The target is a DinB family protein from Spirosoma.

Target sequence: MESTQTDITSRLVTDCQLFIDVAEHLSEDQFKRQINGKWSVAEVMQHLYLSARPVAKLMAGPRDVLKQWGFAEMPSRSYETIAAIYQKALGLRRLAPATMTPRPEDMAVEKHVIVNRFQTIYQALVESINGWSDDELDSFLIPHPLLGYLTVREMLYFTSAHTQHHLVLLPDEESTYLTNG

Starting minibinder sequence: DLTLEERKKLWGFLLKEFGRWYIPAILPVAVKITGLSEEEAEEMLEELYREYSEEYDEEEDEENRQDW

Here is the predicted structure of the unmutated complex.
């Protein structure tokens, strides 16, 4: 039975690899095509990168800066609880912030640049976890713009749930009706 | 202990990265630390957001927004 720290690492590694696998099965044109006015796979990966980047920076930086938000008084909620809270917030149809929205200049690069950016930030998160004890993951708080105050563990659970949400919503590369219609 | 200037840099960084929506997350702490009224602290945070976010094209970014 793996530790809770290993569980988060395993989830993030899996989330990242699944998205990369999807991207690798798409041509450059398919990767960047919007379908029905929705973000392309490229844009979704950039959105996820922008969402994860500040978390990665905060976790890699000095922990003392997080003390301004105090310490958790309750145990971290489970992955399943955080995922459910996220899905409930989505029912309110909240737009992603401008700073987490893909920009044209960010998209004006080859597929491998976008995929590498995404992979690099998820790798940074995973590496940061190695420097955090379970007690630290459950004690420090980061306010989340959608979900309010989360422990660092809960923030990582959100990152995984957010990644999985977008992965599930991607058009199947074999959805010929959407591609051919 | 962080100085006020160091805290403002942190707040500016967070507003740049998370967006304007993050003001409510910072506002209570900003009021507590600065001693400003809630209205004054909110204006300060809006100014920090504008300062730290000048490198973004907000009009173009707004056109491409979709759900979380």
């Amino acid at each position: 039975m793996e530790s809770t720290q290993t569980d988060i690492t395993s989830r993030l590694v899996t989330d990242c690899q699944l998205f990369i696998d999807v991207a690798e099965h798409l041509s450059e044109d398919q990767f960047k095509r919007q379908i029905n006015g929705k973000w392309s796979v490229a844009e979704v990966m950039q959105h996820l990168y922008l969402s994860a980047r500040p978390v990665a920076k905060l976790m890699a930086g000095p922990r003392d800066v997080l003390k301004q938000w105090g310490f958790a008084e309750m145990p971290s909620r489970s992955y399943e609880t955080i995922a459910a809270i996220y899905q409930k917030a989505l029912g309110l149809r909240r737009l992603a912030p401008a700073t987490m929205t893909p920009r044209p200049e960010d998209m004006a690069v080859e597929k491998h640049v976008i995929v590498n950016r995404f992979q690099t930030i998820y790798q940074a998160l995973v590496e940061s976890i190695n420097g955090w004890s379970d007690d630290e993951l459950d004690s420090f708080l980061i306010p989340h713009p959608l979900l309010g105050y989360l422990t660092v563990r809960e923030m990582l659970y959100f990152t995984s749930a957010h990644t999985q949400h977008h992965l599930v919503l991607l058009p199947d590369e074999e959805s010929t009706y959407l591609t051919n219609g | 202990d962080l100085t006020l200037e160091e805290r403002k840099k942190l707040w500016g960084f967070l507003l740049k990265e998370f967006g304007r929506w993050y003001i409510p997350a910072i506002l209570p702490v900003a009021v507590k630390i600065t001693g400003l009224s809630e209205e004054e602290a909110e204006e300060m945070l809006e100014e920090l957001y504008r300062e730290y976010s000048e490198e973004y094209d907000e009009e173009e970014d707004e056109e491409n927004r979709q759900d979380w």

All structures and outcomes here are computed, so each verdict reflects a prediction about the interface rather than a laboratory measurement.

## Trial 1: L2I

L2I leaves predicted affinity about the same, and the starting sequence remains the working design. Leu2, in the binder's N-terminal loop, rests against target Val65. Isoleucine gives up that contact while binder Leu10 picks it up, which may compensate.

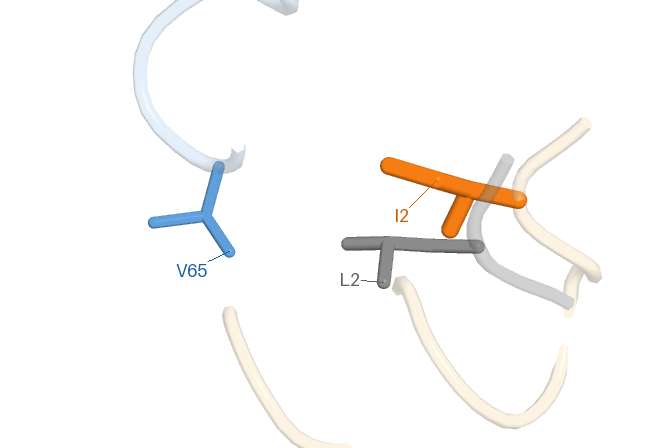
L2I beside target Val65, with the old side chain in gray, the new one in orange and the target in blue. In every panel, a dashed line is a polar contact in that particular model; some don't hold up in repeat predictions, and the text doesn't count them.

## Trial 2: L10Y, L14Q, W68Y

Together, L10Y, L14Q and W68Y are computed to be favorable, and all enter the working design. In helix 1, the larger Tyr10 lies against target Pro62 and Val65. Gln14 trades contact with target Leu58 for a hydrogen bond to Gln68, still touching Trp69.

The binder's terminal Tyr68 occupies tryptophan's former pocket, lined by target residues including Pro97, Pro145 and Phe158. Its backbone gains hydrogen bonds to target His47, Tyr86, His162 and His166, perhaps because a smaller ring lets the chain end settle better. No single mutation can be given the credit.

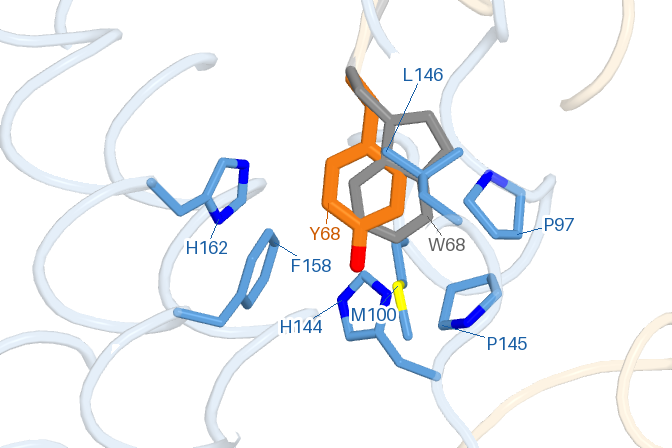
W68Y among target Pro97, Met100, His144, Pro145, Leu146, Phe158 and His162.

## Trial 3: Y10Q, F18T

With Y10Q and F18T, predicted affinity falls sharply, and the pair is discarded. In helix 1 of the working design, Tyr10 covers target Pro62 and Val65, while Phe18 covers target Pro54 and Leu58. The variant cannot be placed reliably, but smaller polar side chains plausibly suit these nonpolar patches poorly.

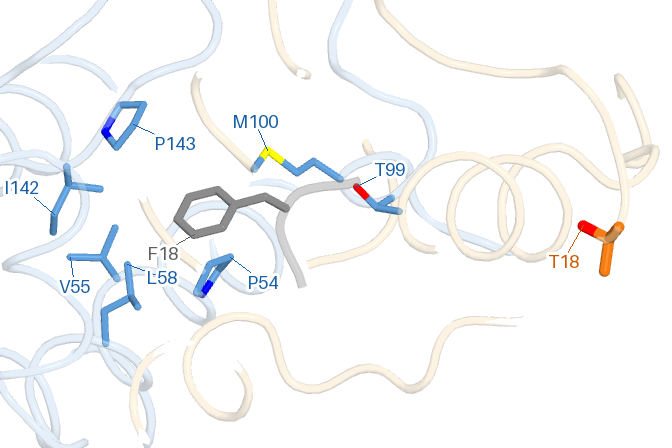
F18T, laid onto the earlier pose, near target Pro54, Leu58, Thr99 and Ile142.

## Trial 4: N64G

N64G is predicted to diminish binding and is not kept. The backbone of Asn64, in binder helix 4, hydrogen-bonds to target Trp39, which glycine only grazes. Glycine's flexibility may loosen the helix end that leads into the binder's tail.

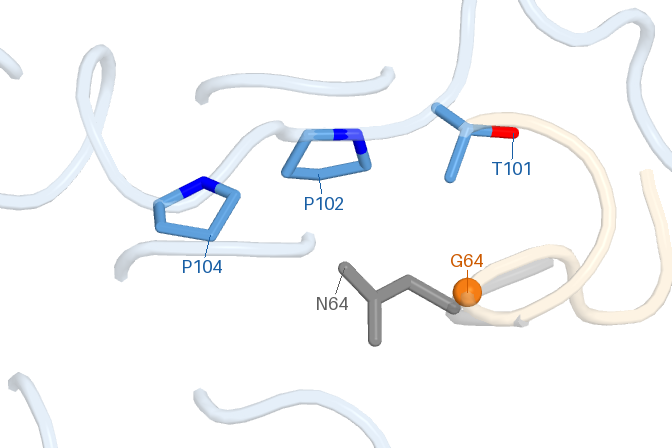
N64G near target Thr101, Pro102 and Pro104.

## Trial 5: V29E, Y68F

The modelled interface deteriorates greatly with V29E and Y68F, so both are dropped. No dependable pose emerges. Glutamate puts a charge where Val29, in binder helix 2, leans on target Gln68, and phenylalanine removes the hydroxyl of binder Tyr68. Because Tyr68 makes its hydrogen bonds through the backbone, those bonds do not directly explain the loss.

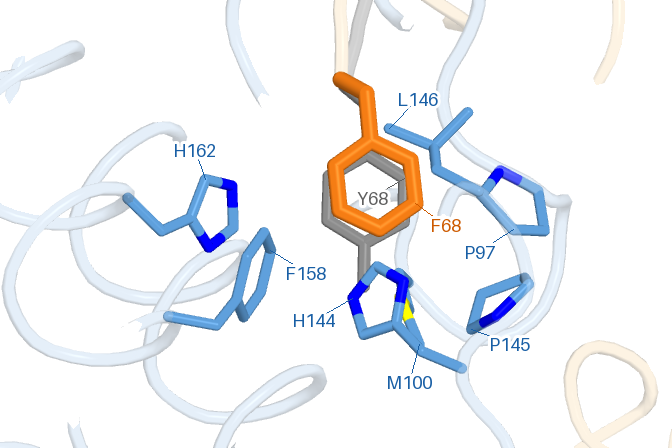
Y68F among target Pro97, His144, Pro145, Phe158 and His162.

## Trial 6: Q14L, Y22F, V29Q

The variant carrying Q14L, Y22F and V29Q is predicted to bind more weakly and is set aside. It removes the groups through which binder Gln14 hydrogen-bonds to target Gln68 and binder Tyr22 to the backbone of target Pro143. It also makes binder position 29 polar. With the new pose uncertain, any of these could be responsible.

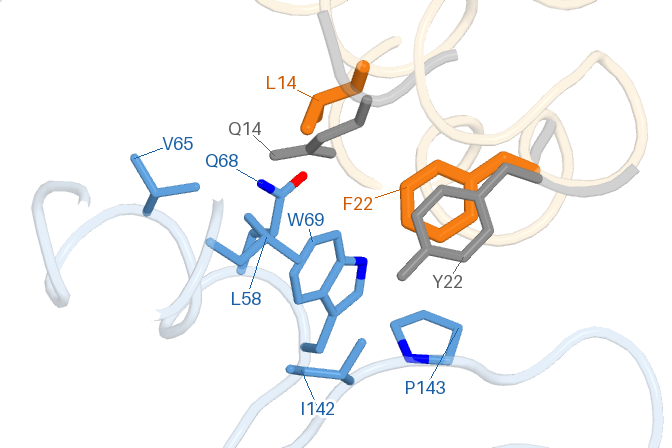
Y22F and Q14L near target Leu58, Gln68, Trp69 and Pro143.

## Trial 7: E17D, E55L

E17D with E55L is computed to be neutral, and the working design stands. In helix 1, Asp17 keeps the salt bridge to target Arg53 and adds one to Lys57. The backbone of Leu55, in a binder loop, hydrogen-bonds to target Arg103. Either acid appears to suit binder position 17, and the extra contacts bring no net gain.

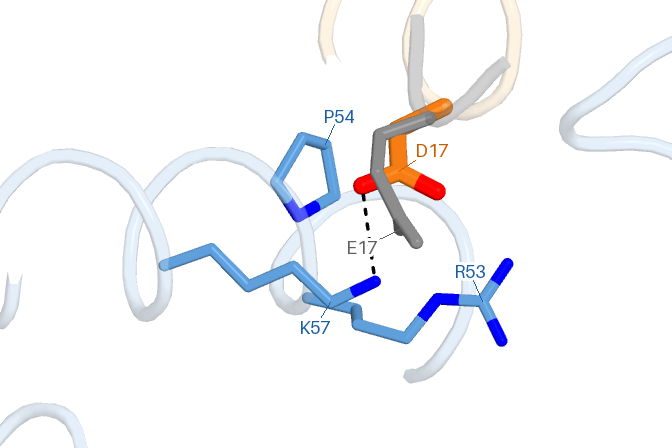
E17D beside target Arg53, Pro54 and Lys57.

## Trial 8: Y22L

Predicted affinity rises sharply with Y22L, which joins the working design. Leu22, in helix 2, still sits against target Trp69 and Pro143, although tyrosine's hydrogen bond to the Pro143 backbone is gone. Binder Phe18 now reaches target Ile142 and binder Trp21 reaches target Pro143, while binder Gln14 leaves target Trp69. The compact leucine probably lets its neighbours fit this nonpolar surface more closely, outweighing the lost bond.

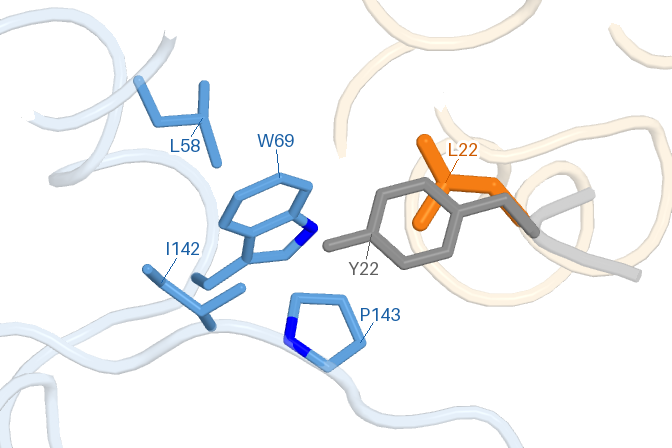
Y22L among target Leu58, Trp69, Ile142 and Pro143.

## Trial 9: W11N, K16A, Q66M

W11N, K16A and Q66M are computed to be highly unfavorable and are rejected. The variant has no trustworthy pose. In the working design's tail, Gln66 hydrogen-bonds to the backbone of target Gly37 and Trp39, a role methionine cannot fill. In helix 1, the bond from Trp11 to target Gln68 may also be lost, whereas binder Lys16 has little contact to lose.

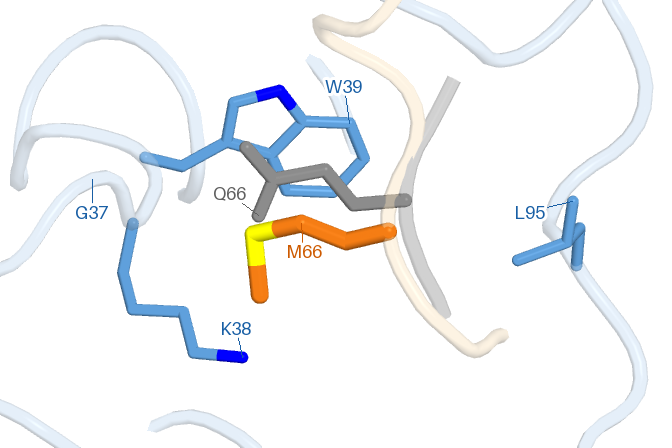
Q66M near target Gly37, Lys38, Trp39 and Leu95.

## Trial 10: F13V, E60R

F13V and E60R are predicted to boost binding, and both are carried forward. Position 13, in binder helix 1, makes no lasting contact before or after. In helix 4, Arg60 reaches target Pro104 and forms a salt bridge with Glu105, where glutamate made no stable contact. That pairing is the likelier source of the gain, despite the positive target Arg103 nearby, but it is not tested alone.

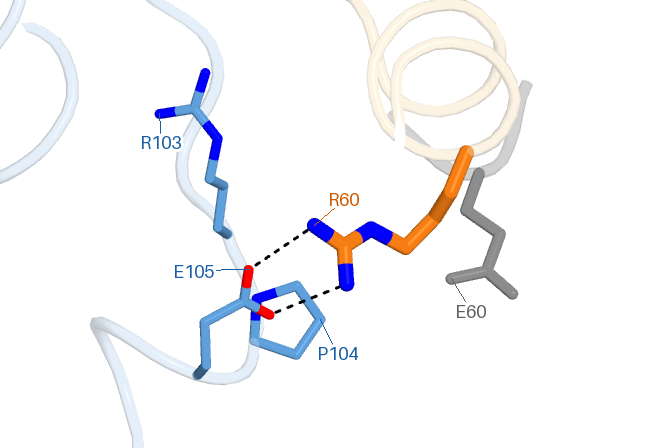
E60R beside target Arg103, Pro104 and Glu105.

## Trial 11: L22W, Q66V

Predicted affinity falls steeply with L22W and Q66V, and neither is retained. The binder's placement becomes uncertain. Tryptophan may crowd the space by target Trp69 and Pro143, while valine lacks the amide that ties the binder's tail to target Gly37 and Trp39.

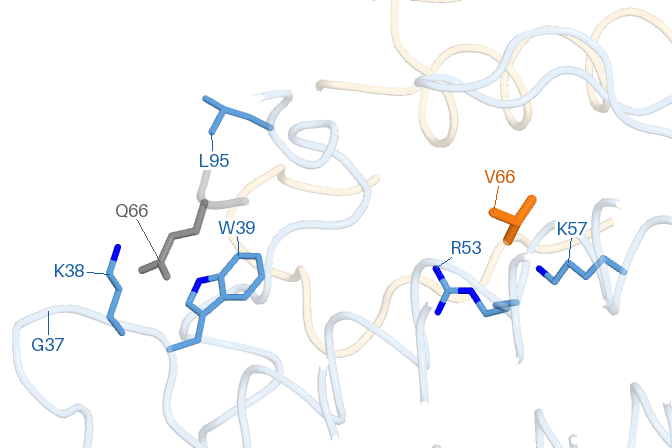
Q66V, laid onto the earlier pose, with target Gly37, Lys38, Trp39 and Leu95.

## Trial 12: E62R

E62R is computed to be unfavorable, so the working design keeps Glu62. This helix 4 residue only brushes target Ala98, and arginine finds no steady partner. Binder Arg65 even gains a contact with target Thr101, so the contacts do not explain the decline.

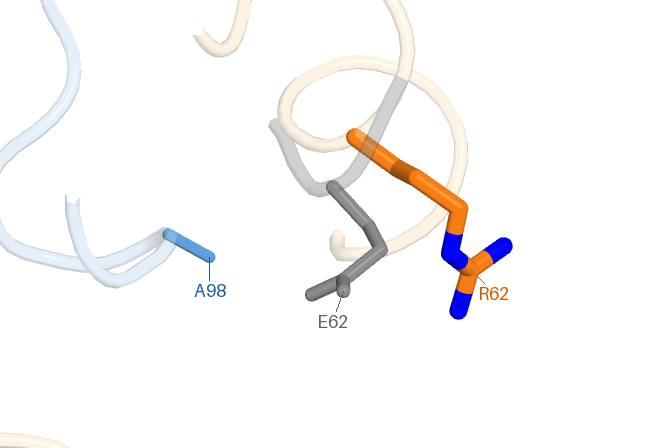
E62R near target Ala98.

## Trial 13: G19A, N64Q, R65Q

G19A, N64Q and R65Q are predicted to diminish binding greatly and are left behind. No reliable pose is found. Gly19 and Asn64 hardly touch the target in the working design, but its tail residue Arg65 lies along target Leu95, Pro97 and Ala98 and hydrogen-bonds to the Ala96 backbone. Glutamine may be too short for this, or alanine may strain the binder loop at position 19.

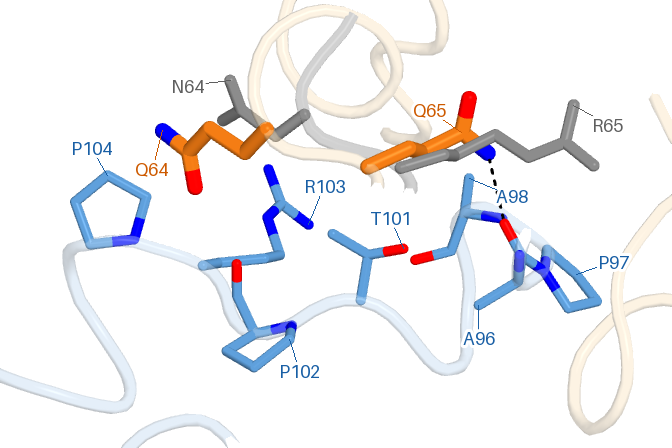
R65Q and N64Q near target Ala96, Pro97, Ala98 and Thr101.

## Trial 14: F18I, E62V

With F18I and E62V, the binder is predicted to bind far more weakly, and the working design is unchanged. The variant's pose is unresolved. Branched isoleucine may fail to span target Pro54, Leu58 and Ile142 as the ring of binder Phe18 does, and valine may destabilize helix 4.

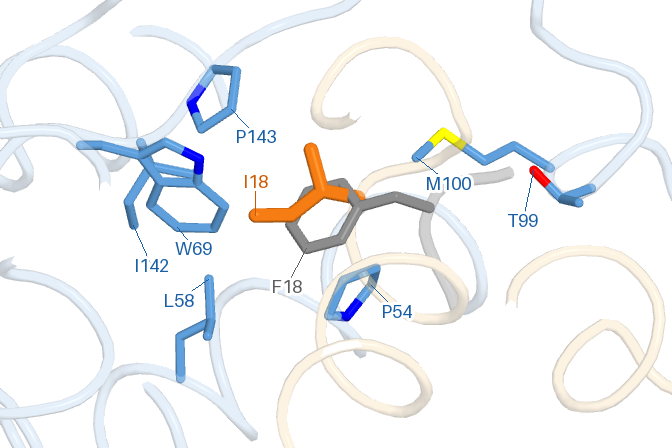
F18I, laid onto the earlier pose, near target Pro54, Leu58, Thr99 and Ile142.

## Trial 15: F18Y, D61W

F18Y and D61W make the modelled interface deteriorate severely and are not adopted. Without a dependable pose, only the old contacts offer clues. Tryptophan removes the salt bridge from Asp61, in binder helix 4, to target Arg103, and tyrosine adds a hydroxyl to a ring in nonpolar surroundings.

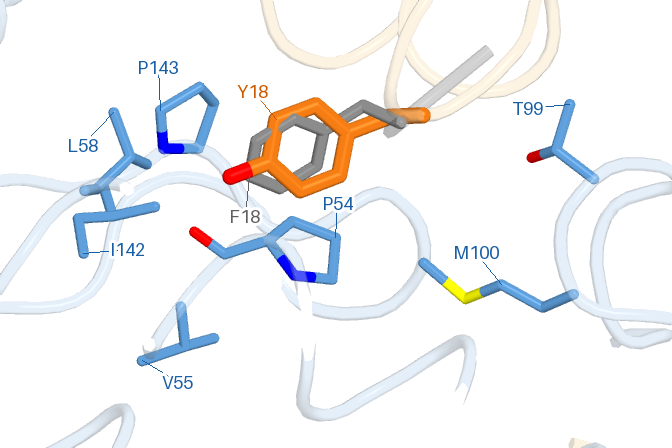
F18Y among target Pro54, Leu58, Met100 and Ile142.

## Trial 16: W21F, Y56F

The pair W21F and Y56F is computed to be strongly unfavorable and is discarded. In helix 2, Phe21 still meets target Pro143, His144 and Pro145 but no longer reaches Pro97. In a binder loop, Phe56 loses tyrosine's contacts with target Thr99 and Arg103. Both positions stay aromatic, which suggests that ring size, the hydroxyl or both matter.

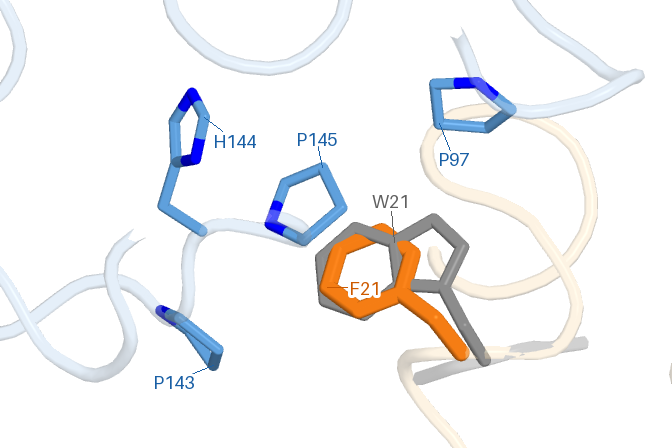
W21F beside target Pro97, Pro143, His144 and Pro145.

## Trial 17: F18Y, V29A, N64E

Under F18Y, V29A and N64E, predicted affinity falls a long way, and none is kept. Binder Tyr18 retains target Pro54 but exchanges Leu58 and Ile142 for Met100, possibly shifting to accommodate its hydroxyl. Binder Ala29 scarcely reaches target Gln68, and binder Leu22 loses target Trp69, while Glu64 stays at the edge of the interface. Looser nonpolar packing is a plausible cause.

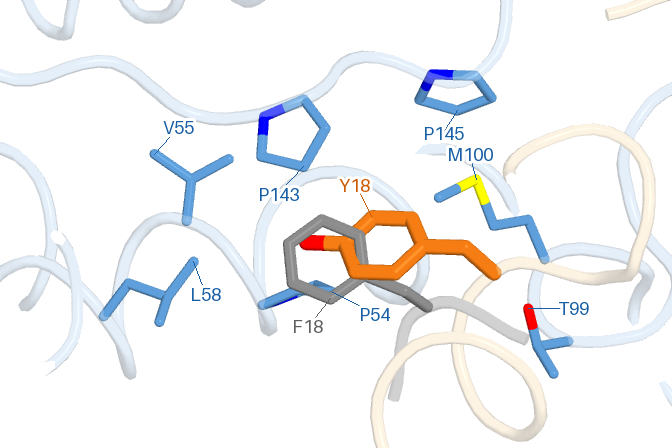
F18Y near target Pro54, Leu58, Thr99 and Met100.

## Trial 18: L22V, D67Q

L22V with D67Q is predicted to diminish binding severely and is rejected. Binder Val22 loses target Trp69 and Pro143, probably because it is too short. In the tail, Gln67 gives up aspartate's faint contacts, and the salt bridge from binder Asp61 to target Arg103 also disappears.

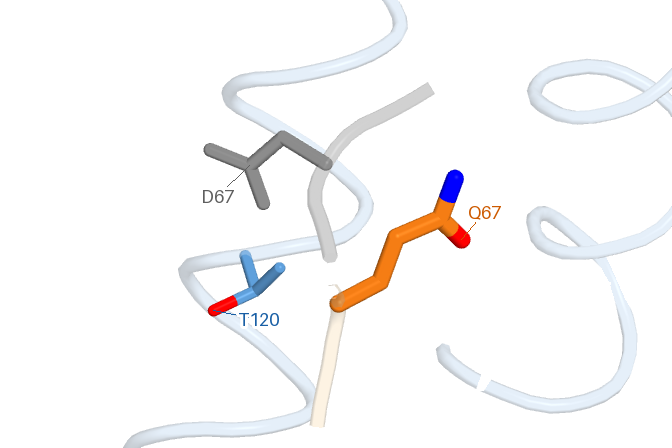
D67Q with target Thr120, the old binder laid onto the new pose.

## The final design

The best design is the working design from trial 10, carrying L10Y, F13V, L14Q, Y22L, E60R and W68Y. It is predicted to bind far more tightly than the start, and its interface is modelled with confidence.

Final sequence: DLTLEERKKYWGVQLKEFGRWLIPAILPVAVKITGLSEEEAEEMLEELYREYSEEYDEERDEENRQDY

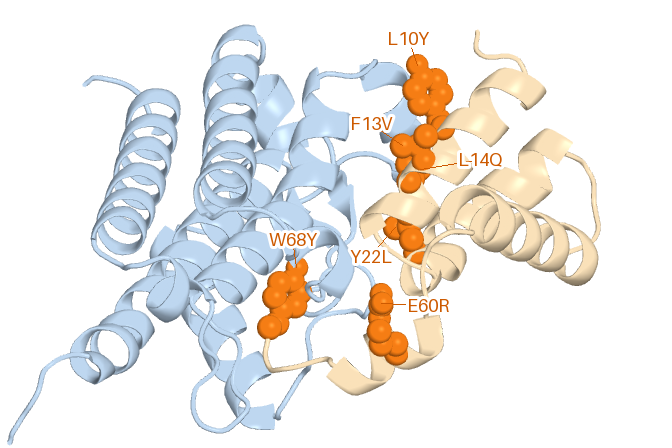
The final complex, with the target in pale blue, the binder in pale orange and side chains that differ from the start as orange spheres.

## What this target wants

The predictions favor close nonpolar packing from binder helices 1 and 2. The clearest case is leucine at position 22, against target Trp69 and Pro143. Evidence from combined mutations also supports binder Phe18 against target Pro54, Leu58 and Ile142, and binder Trp21 spanning target Pro97 and Pro145. Nearby, the favored design has Tyr10 covering target Pro62 and Val65, with binder Trp11, Gln14 and Val29 around target Gln68.

In the binder's tail, the predictions favor a long Arg65 along target Leu95 to Ala98, the amide of Gln66 against the backbone of target Gly37 and Trp39, and a terminal tyrosine in the pocket by target Phe158 and His162. Complementary charges complete the interface: an acid at binder position 17 for target Arg53 and Lys57, binder Asp61 for target Arg103, and binder Arg60 for target Glu105.

On the same computed evidence, avoid glycine at binder position 64 and arginine at 62. Less certainly, since these changes come only in combinations, avoid replacing Phe18, shrinking Trp21, placing valine or tryptophan at 22, or removing the amide at 66.